A nanobody against an SCP2 domain-containing protein

Let's begin with the surface our nanobody covers. The target is an SCP2 domain-containing protein from unclassified Oceanospirillaceae, and the patch is mostly loops, with some strand and helix. It offers small nonpolar side chains, exposed backbone and several acidic groups.

Here is the target: MLDLEDLFQQMQQRFNAQAAENIEAVFQYNLSDQQAFSCEIKDASCSFKSGVHAAPDIVLTLSSDLIVEIIAGQADAMPAFMEGSIVAEGDLTLAPALASLFANANE

And here is the starting nanobody: EVQLQASGGGLVQPGGSLRLSCAASGIDFDFYRMSWYRQAPGKQREVVATIFLSGTTYYQDSVEGRFTISRDMAKNTVYLQMNSLKPEDTAVYFCNARRTAYGREDYWGQGTQVTVSS

Here is the predicted structure of the unmutated complex.
């Protein structure tokens, strides 16, 4: 059972404000086995809220196990997207930014 | 020239229904996410519902199950069917088109007044 408060804290800790410059968007995370949440990126900041946003820019559907593995660095988002483990809808130009936004810029 | 023309507002009793329309010209729906927003007196504008090209829809919690966003691609028109209306739904309703490819652009229509009162 995923604790969203803990997930938000982990994602906030990994948030890369420099990568978020010039991004103003709402990312909707629909977890296939648990409550959804959204992340609003604005002014090089991220804000998390449980539930469904009424105007997301991009919607990502994945399992809670997968998002935990990605945050922990045990799985990569882009391969998961390519194999269909993450399904995306909306402004797909935002999808490549996910790796930069929530993993420290060290590569 | 891009224009979004919202219509269909009016005065209705609690529990009643209205259907809002937003006719668009100068844009191609294939590249836009379409939304309805509303603004009540003394409050900030808030999003109500969104529809993507795929037909996938998203709703504010307070209207889910009562409101339905839809569109007619042939008429280039977006609709908001509002059922089980409550006094708290009283607001000016605006339609919005936000580009989802080839750069970010926003367009707003003029509002249409919805008043729910006995």
């Amino acid at each position: 059972m995923l604790d969203l408060e803990d997930l938000f804290q982990q994602m906030q800790q990994r948030f890369n404000a420099q990568a978020a410059e010039n991004i103003e968007a709402v990312f909707q995370y629909n977890l296939s086995d648990q409550q959804a949440f959204s992340c609003e990126i604005k002014d090089a900041s991220c804000s998390f809220k449980s539930g469904v946003h009424a105007a997301p820019d991009i919607v990502l559907t994945l399992s809670s196990d997968l998002i935990v593995e990605i945050i922990a660095g045990q799985a990569d988002a882009m391969p998961a997207f390519m194999e269909g483990s993450i399904v995306a809808e909306g402004d797909l130009t935002l999808a490549p930014a996910l790796a930069s936004l929530f993993a420290n810029a060290n590569e | 020239e891009v224009q979004l023309q919202a219509s269909g507002g009016g005065l209705v009793q609690p529990g009643g229904s209205l259907r809002l329309s937003c006719a668009a010209s100068g844009i191609d729906f294939d590249f836009y996410r379409m939304s309805w927003y509303r603004q009540a007196p003394g409050k900030q504008r808030e999003v109500v519902a969104t529809i993507f090209l795929s037909g996938t829809t998203y709703y504010q919690d307070s209207v889910e199950g009562r409101f339905t966003i839809s569109r007619d691609m042939a008429k280039n028109t977006v609709y908001l069917q509002m059922n089980s209306l409550k006094p708290e739904d009283t607001a000016v309703y605006f339609c919005n088109a936000r580009r989802t490819a080839y750069g970010r652009e926003d367009y707003w229509g003029q509002g249409t007044q919805v008043t729910v009162s006995s």

All structures here are computed, so every effect on binding is a prediction rather than a measurement. Numbering runs sequentially along each chain, without an antibody scheme. Every edit is on the binder, and each variant faces the baseline, the best design so far.

We start with F52S and Y59I, in the CDR2 loop. F52 rests against target P56, V59, E89 and G90, while Y59 only grazes target A54. With these edits, the binder is predicted to bind about as strongly, so the baseline stays. S52 has no lasting contact, I59 still grazes A54, and binder R98 and R104 gain hydrogen bonds to the backbone of target E24. Perhaps the ring is dispensable, or those bonds offset its loss.

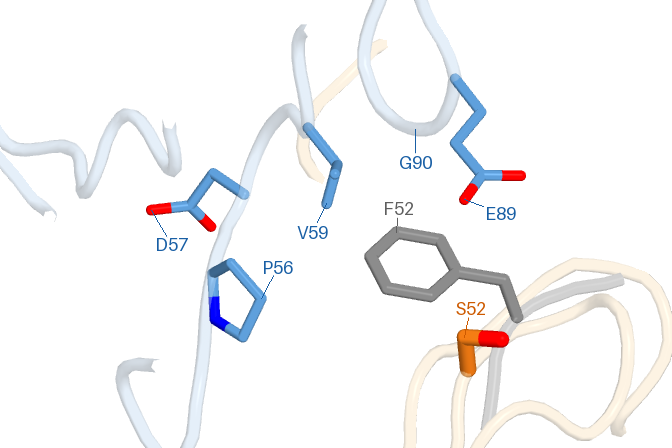
F52S beside target P56, V59, E89 and G90, with the old side chain gray, the new one orange and target residues blue. Only one of the repeated predictions is pictured each time, with dashes for its possible hydrogen bonds; some don't hold up in repeat predictions, and the text doesn't count them.

Now take S54L with Y58V. S54 hydrogen-bonds to target E89, and Y58 lies across target V52, A54, P56 and V59. This variant's predicted engagement with the target fades sharply. No reliable pose emerges, and either the lost hydroxyl at 54 or the lost ring at 58 could be responsible.

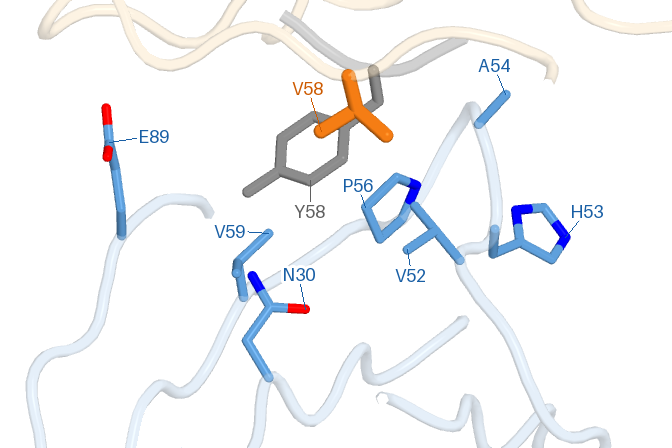
Y58V with target V52, A54, P56 and V59.

Y58R alone replaces the tyrosine on that nonpolar patch. Against the target, it makes for a far worse predicted binder. Its placement is uncertain, but a flexible, charged side chain is plausibly a poor substitute for a ring covering valines and proline.

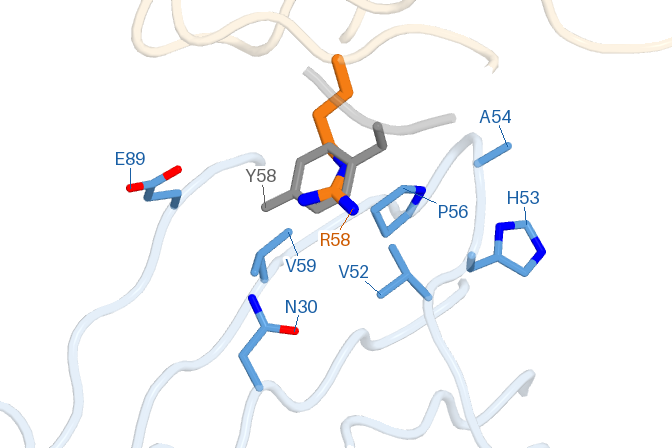
Y58R with target V52, A54, P56 and V59.

Consider Y59F with R104F. Y59 skims target A54, and R104, in CDR3, forms a salt bridge with target D57. The resulting binder is computed to be about as tight as the baseline. F59 still skims A54, and F104 brushes target E24. Binder R98 adds contacts with target D57 and E24, and binder T100 hydrogen-bonds to target D91, which may compensate for the missing bridge.

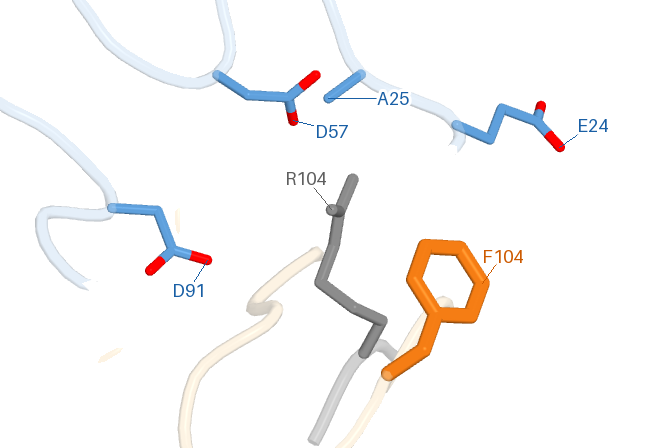
R104F with target E24, A25, D57 and D91.

R33N comes paired with T100N. R33, in CDR1, forms a salt bridge with target D57 and hydrogen-bonds to the backbone of target A55 and P56; T100 hardly reaches target D91. In our screen, the pair is predicted to weaken binding. There is no dependable pose to inspect. Asparagine lacks arginine's reach and charge, a plausible cause, though T100N may contribute.

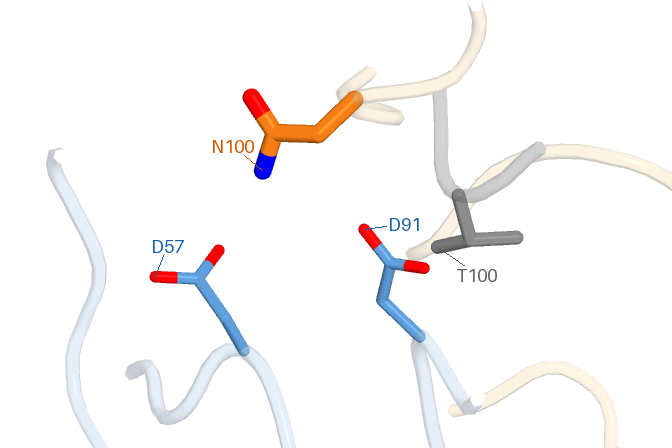
T100N, laid onto the earlier design's pose, with target D57 and D91.

S35I enlarges a residue that just brushes target A55. Swap it in, and the binder is expected to bind much like the baseline. I35 makes the same faint contact. Nearby, binder R33 loses its bond to the A55 backbone but leans on target D57, while CDR3 gains contacts with target D91 and A25. These shifts may cancel.

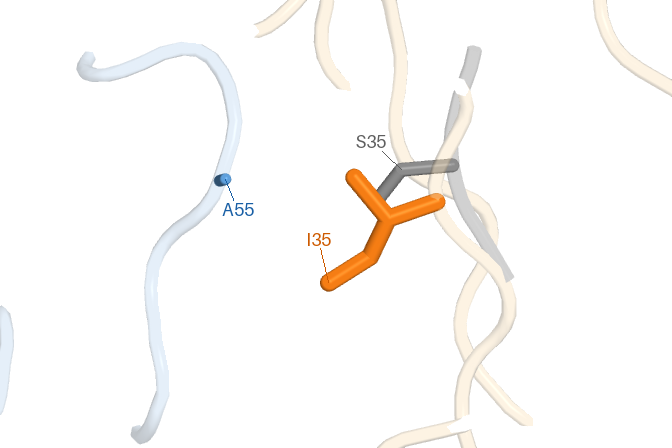
S35I with target A55.

R33G and R104S replace two arginines that pair with target D57, with R33 also holding the target's backbone. Edited this way, the binder is predicted to bind far less strongly. It finds no convincing placement. Since R104 has already been replaced without evident cost, suspicion falls on R33, although losing both charges could matter too.

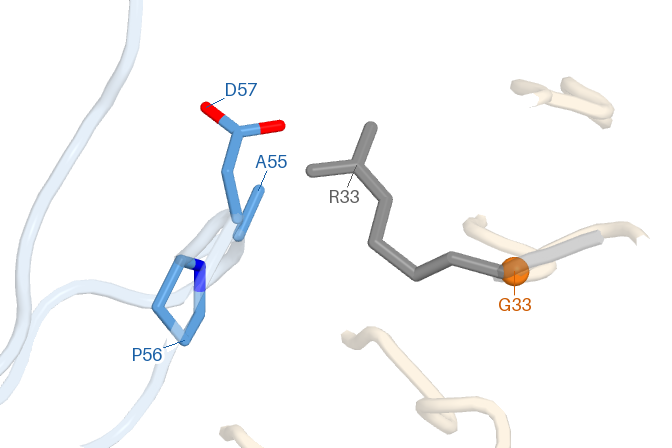
R33G, laid onto the earlier design's pose, with target A55, P56 and D57.

F52Y adds a hydroxyl to the ring lying against target P56, V59, E89 and G90. The variant's modelled engagement fades. Its contacts cannot be read reliably, but this spot may lack room for a longer aromatic side chain.

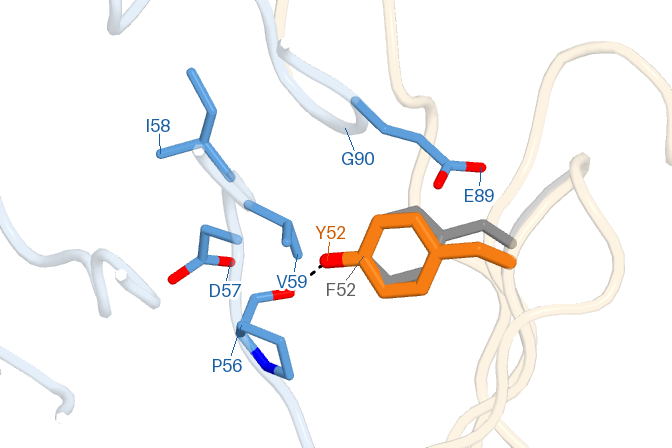
F52Y with target P56, V59, E89 and G90.

Next come R33V and Y59K. R33 holds target D57 and the neighboring backbone, while Y59 sits at the edge of target A54. Together, the edits make for a worse predicted binder. The pose is unresolved and neither edit is isolated, but a weaker prediction again accompanies the loss of R33.

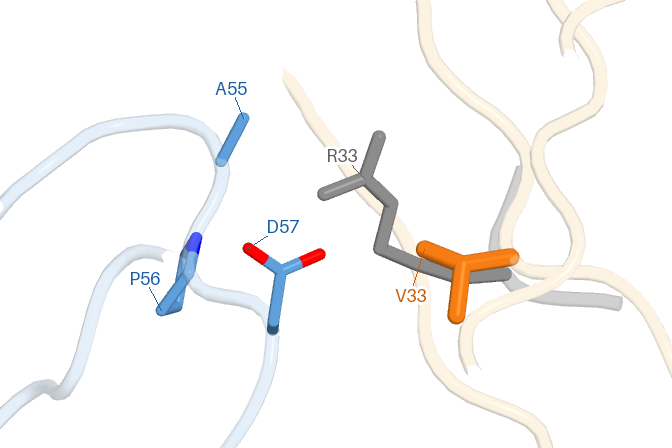
R33V with target A55, P56 and D57.

Now we evaluate G55L with T56S. G55 has no stable target contact, whereas T56 both presses against and hydrogen-bonds to target E89. The result is predicted to bind about as tightly as the baseline. L55 finds no steady partner and S56 scarcely meets E89, suggesting that the threonine's contacts are not essential.

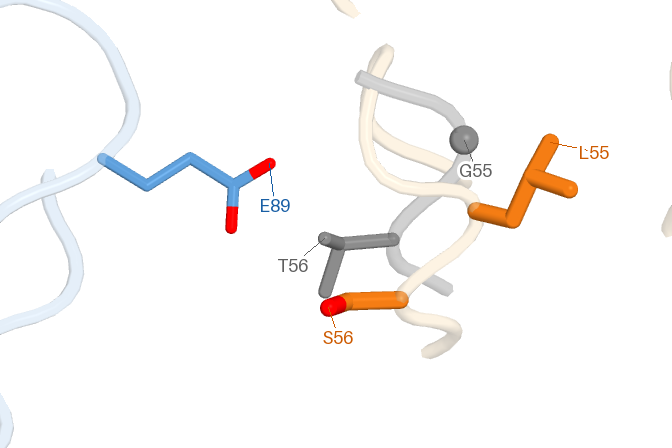
T56S and G55L with target E89.

Y58K puts lysine where the ring covers target V52, A54, P56 and V59. Our screen predicts much weaker binding. No trustworthy pose results. As with arginine, the likely problem is trading a broad packing surface for a charged chain.

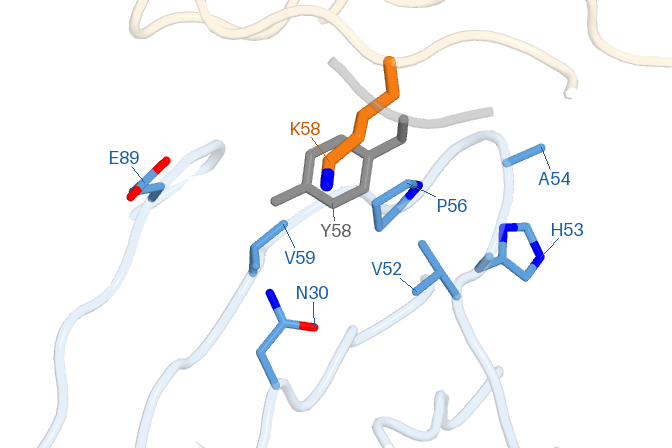
Y58K with target V52, A54, P56 and V59.

T50W changes a CDR2 threonine that hydrogen-bonds to the backbone of target A54. Swap it in, and we end up with a far weaker predicted binder. The complex is poorly defined, but tryptophan probably cannot reproduce that bond and may crowd the target loop.

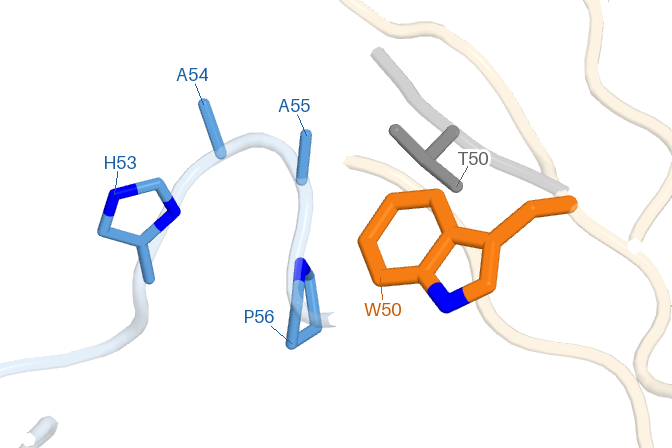
T50W with target H53, A54, A55 and P56.

F52L returns us to the ring on target P56, V59, E89 and G90. With this edit, the binder is predicted to bind far more strongly, and it becomes the baseline. L52 packs only against E89. Meanwhile, binder R98 hydrogen-bonds to the backbone of target E24, binder R104 rests on E24, and binder T100 hydrogen-bonds to target D91. Leucine may let the binder settle better than either aromatic ring does, while keeping packing that serine cannot supply.

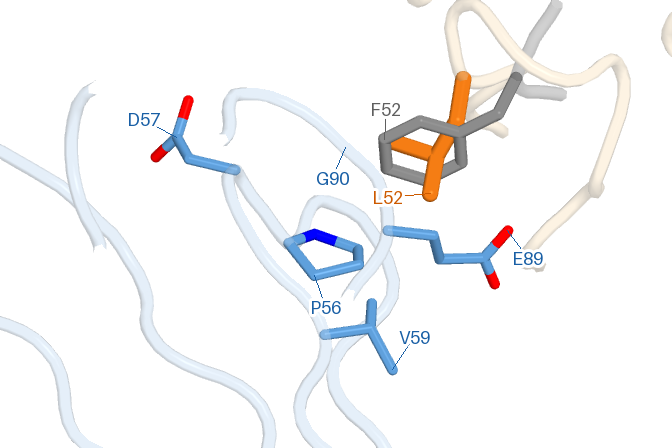
F52L with target P56, V59, E89 and G90.

With F52L carried forward, we try T100I. Here T100 hydrogen-bonds to target D91 through both side chain and backbone. The variant's predicted engagement remains about steady, and the edit is not kept. I100 packs against D91, binder A101 supplies a backbone hydrogen bond to it, and binder R98 loses its bond to target E24. It looks like an even exchange.

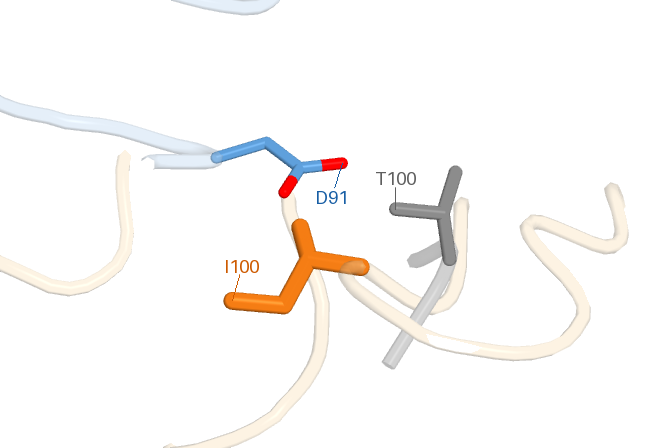
T100I with target D91, the old binder laid onto the new pose.

Y58V now comes alone, shortening the side chain over target V52, A54, P56 and V59. It makes for a worse predicted binder than the baseline. V58 keeps A54 and P56 but reaches neither target valine. Binder T50 also loses its packing on target A55, and binder T100 its backbone bond to target D91. Being nonpolar is apparently insufficient without the breadth to span the patch.

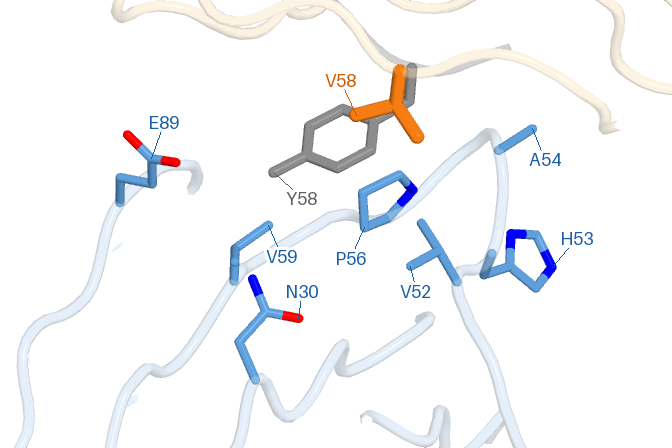
Y58V with target V52, A54, P56 and V59.

Take L53S together with Y59F. L53 has no persistent target contact, and Y59 grazes target A54. The resulting binder is computed to be tighter than the baseline, and both edits are kept. S53 still has no steady partner, and F59 still only grazes A54. Elsewhere, binder S54 gains packing on target E89 and binder Y102 on target I23, while binder R98 loses its bond to target E24 and binder T100 its backbone bond to target D91. The edited residues' contacts do not explain the gain, and neither edit can take sole credit.

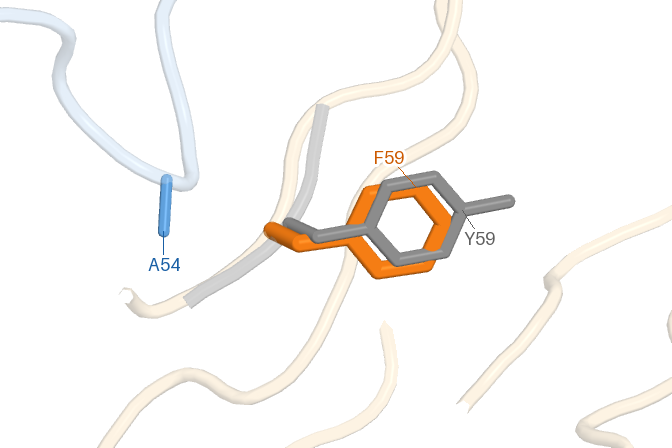
Y59F with target A54.

The best design overall therefore carries F52L, L53S and Y59F. It is predicted to bind far better than the start, with moderate confidence in its modelled interface.

Here is its sequence: EVQLQASGGGLVQPGGSLRLSCAASGIDFDFYRMSWYRQAPGKQREVVATILSSGTTYFQDSVEGRFTISRDMAKNTVYLQMNSLKPEDTAVYFCNARRTAYGREDYWGQGTQVTVSS

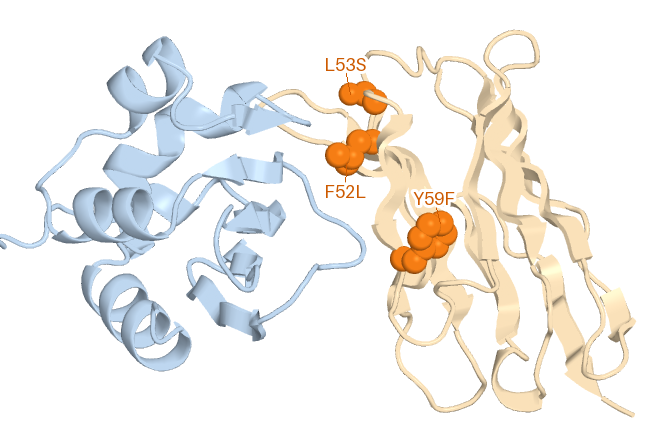
The final complex, with the target pale blue, the binder pale orange and side chains that differ from the start as orange spheres.

So what does this target want? The predictions favor a binder that grips the target loop from A54 to D57. Binder R33 and R98 pair with D57, V47 packs against the alanines, a compact T50 bonds to the backbone, and an aromatic Y58 spans the nonpolar patch. Beside target E89, they favor leucine at binder position 52, with S54 and T56 supplying hydrogen bonds. Binder Y102 extends the interface to target I23, T93 and L94, and binder S53 and F59 are favored as a pair.

Binder positions 35, 55, 56, 100 and 104 appear to tolerate the edits tried. The predictions argue against a charged or small residue at 58, tryptophan at 50, tyrosine at 52 and, on the evidence of paired edits only, giving up the arginine at 33.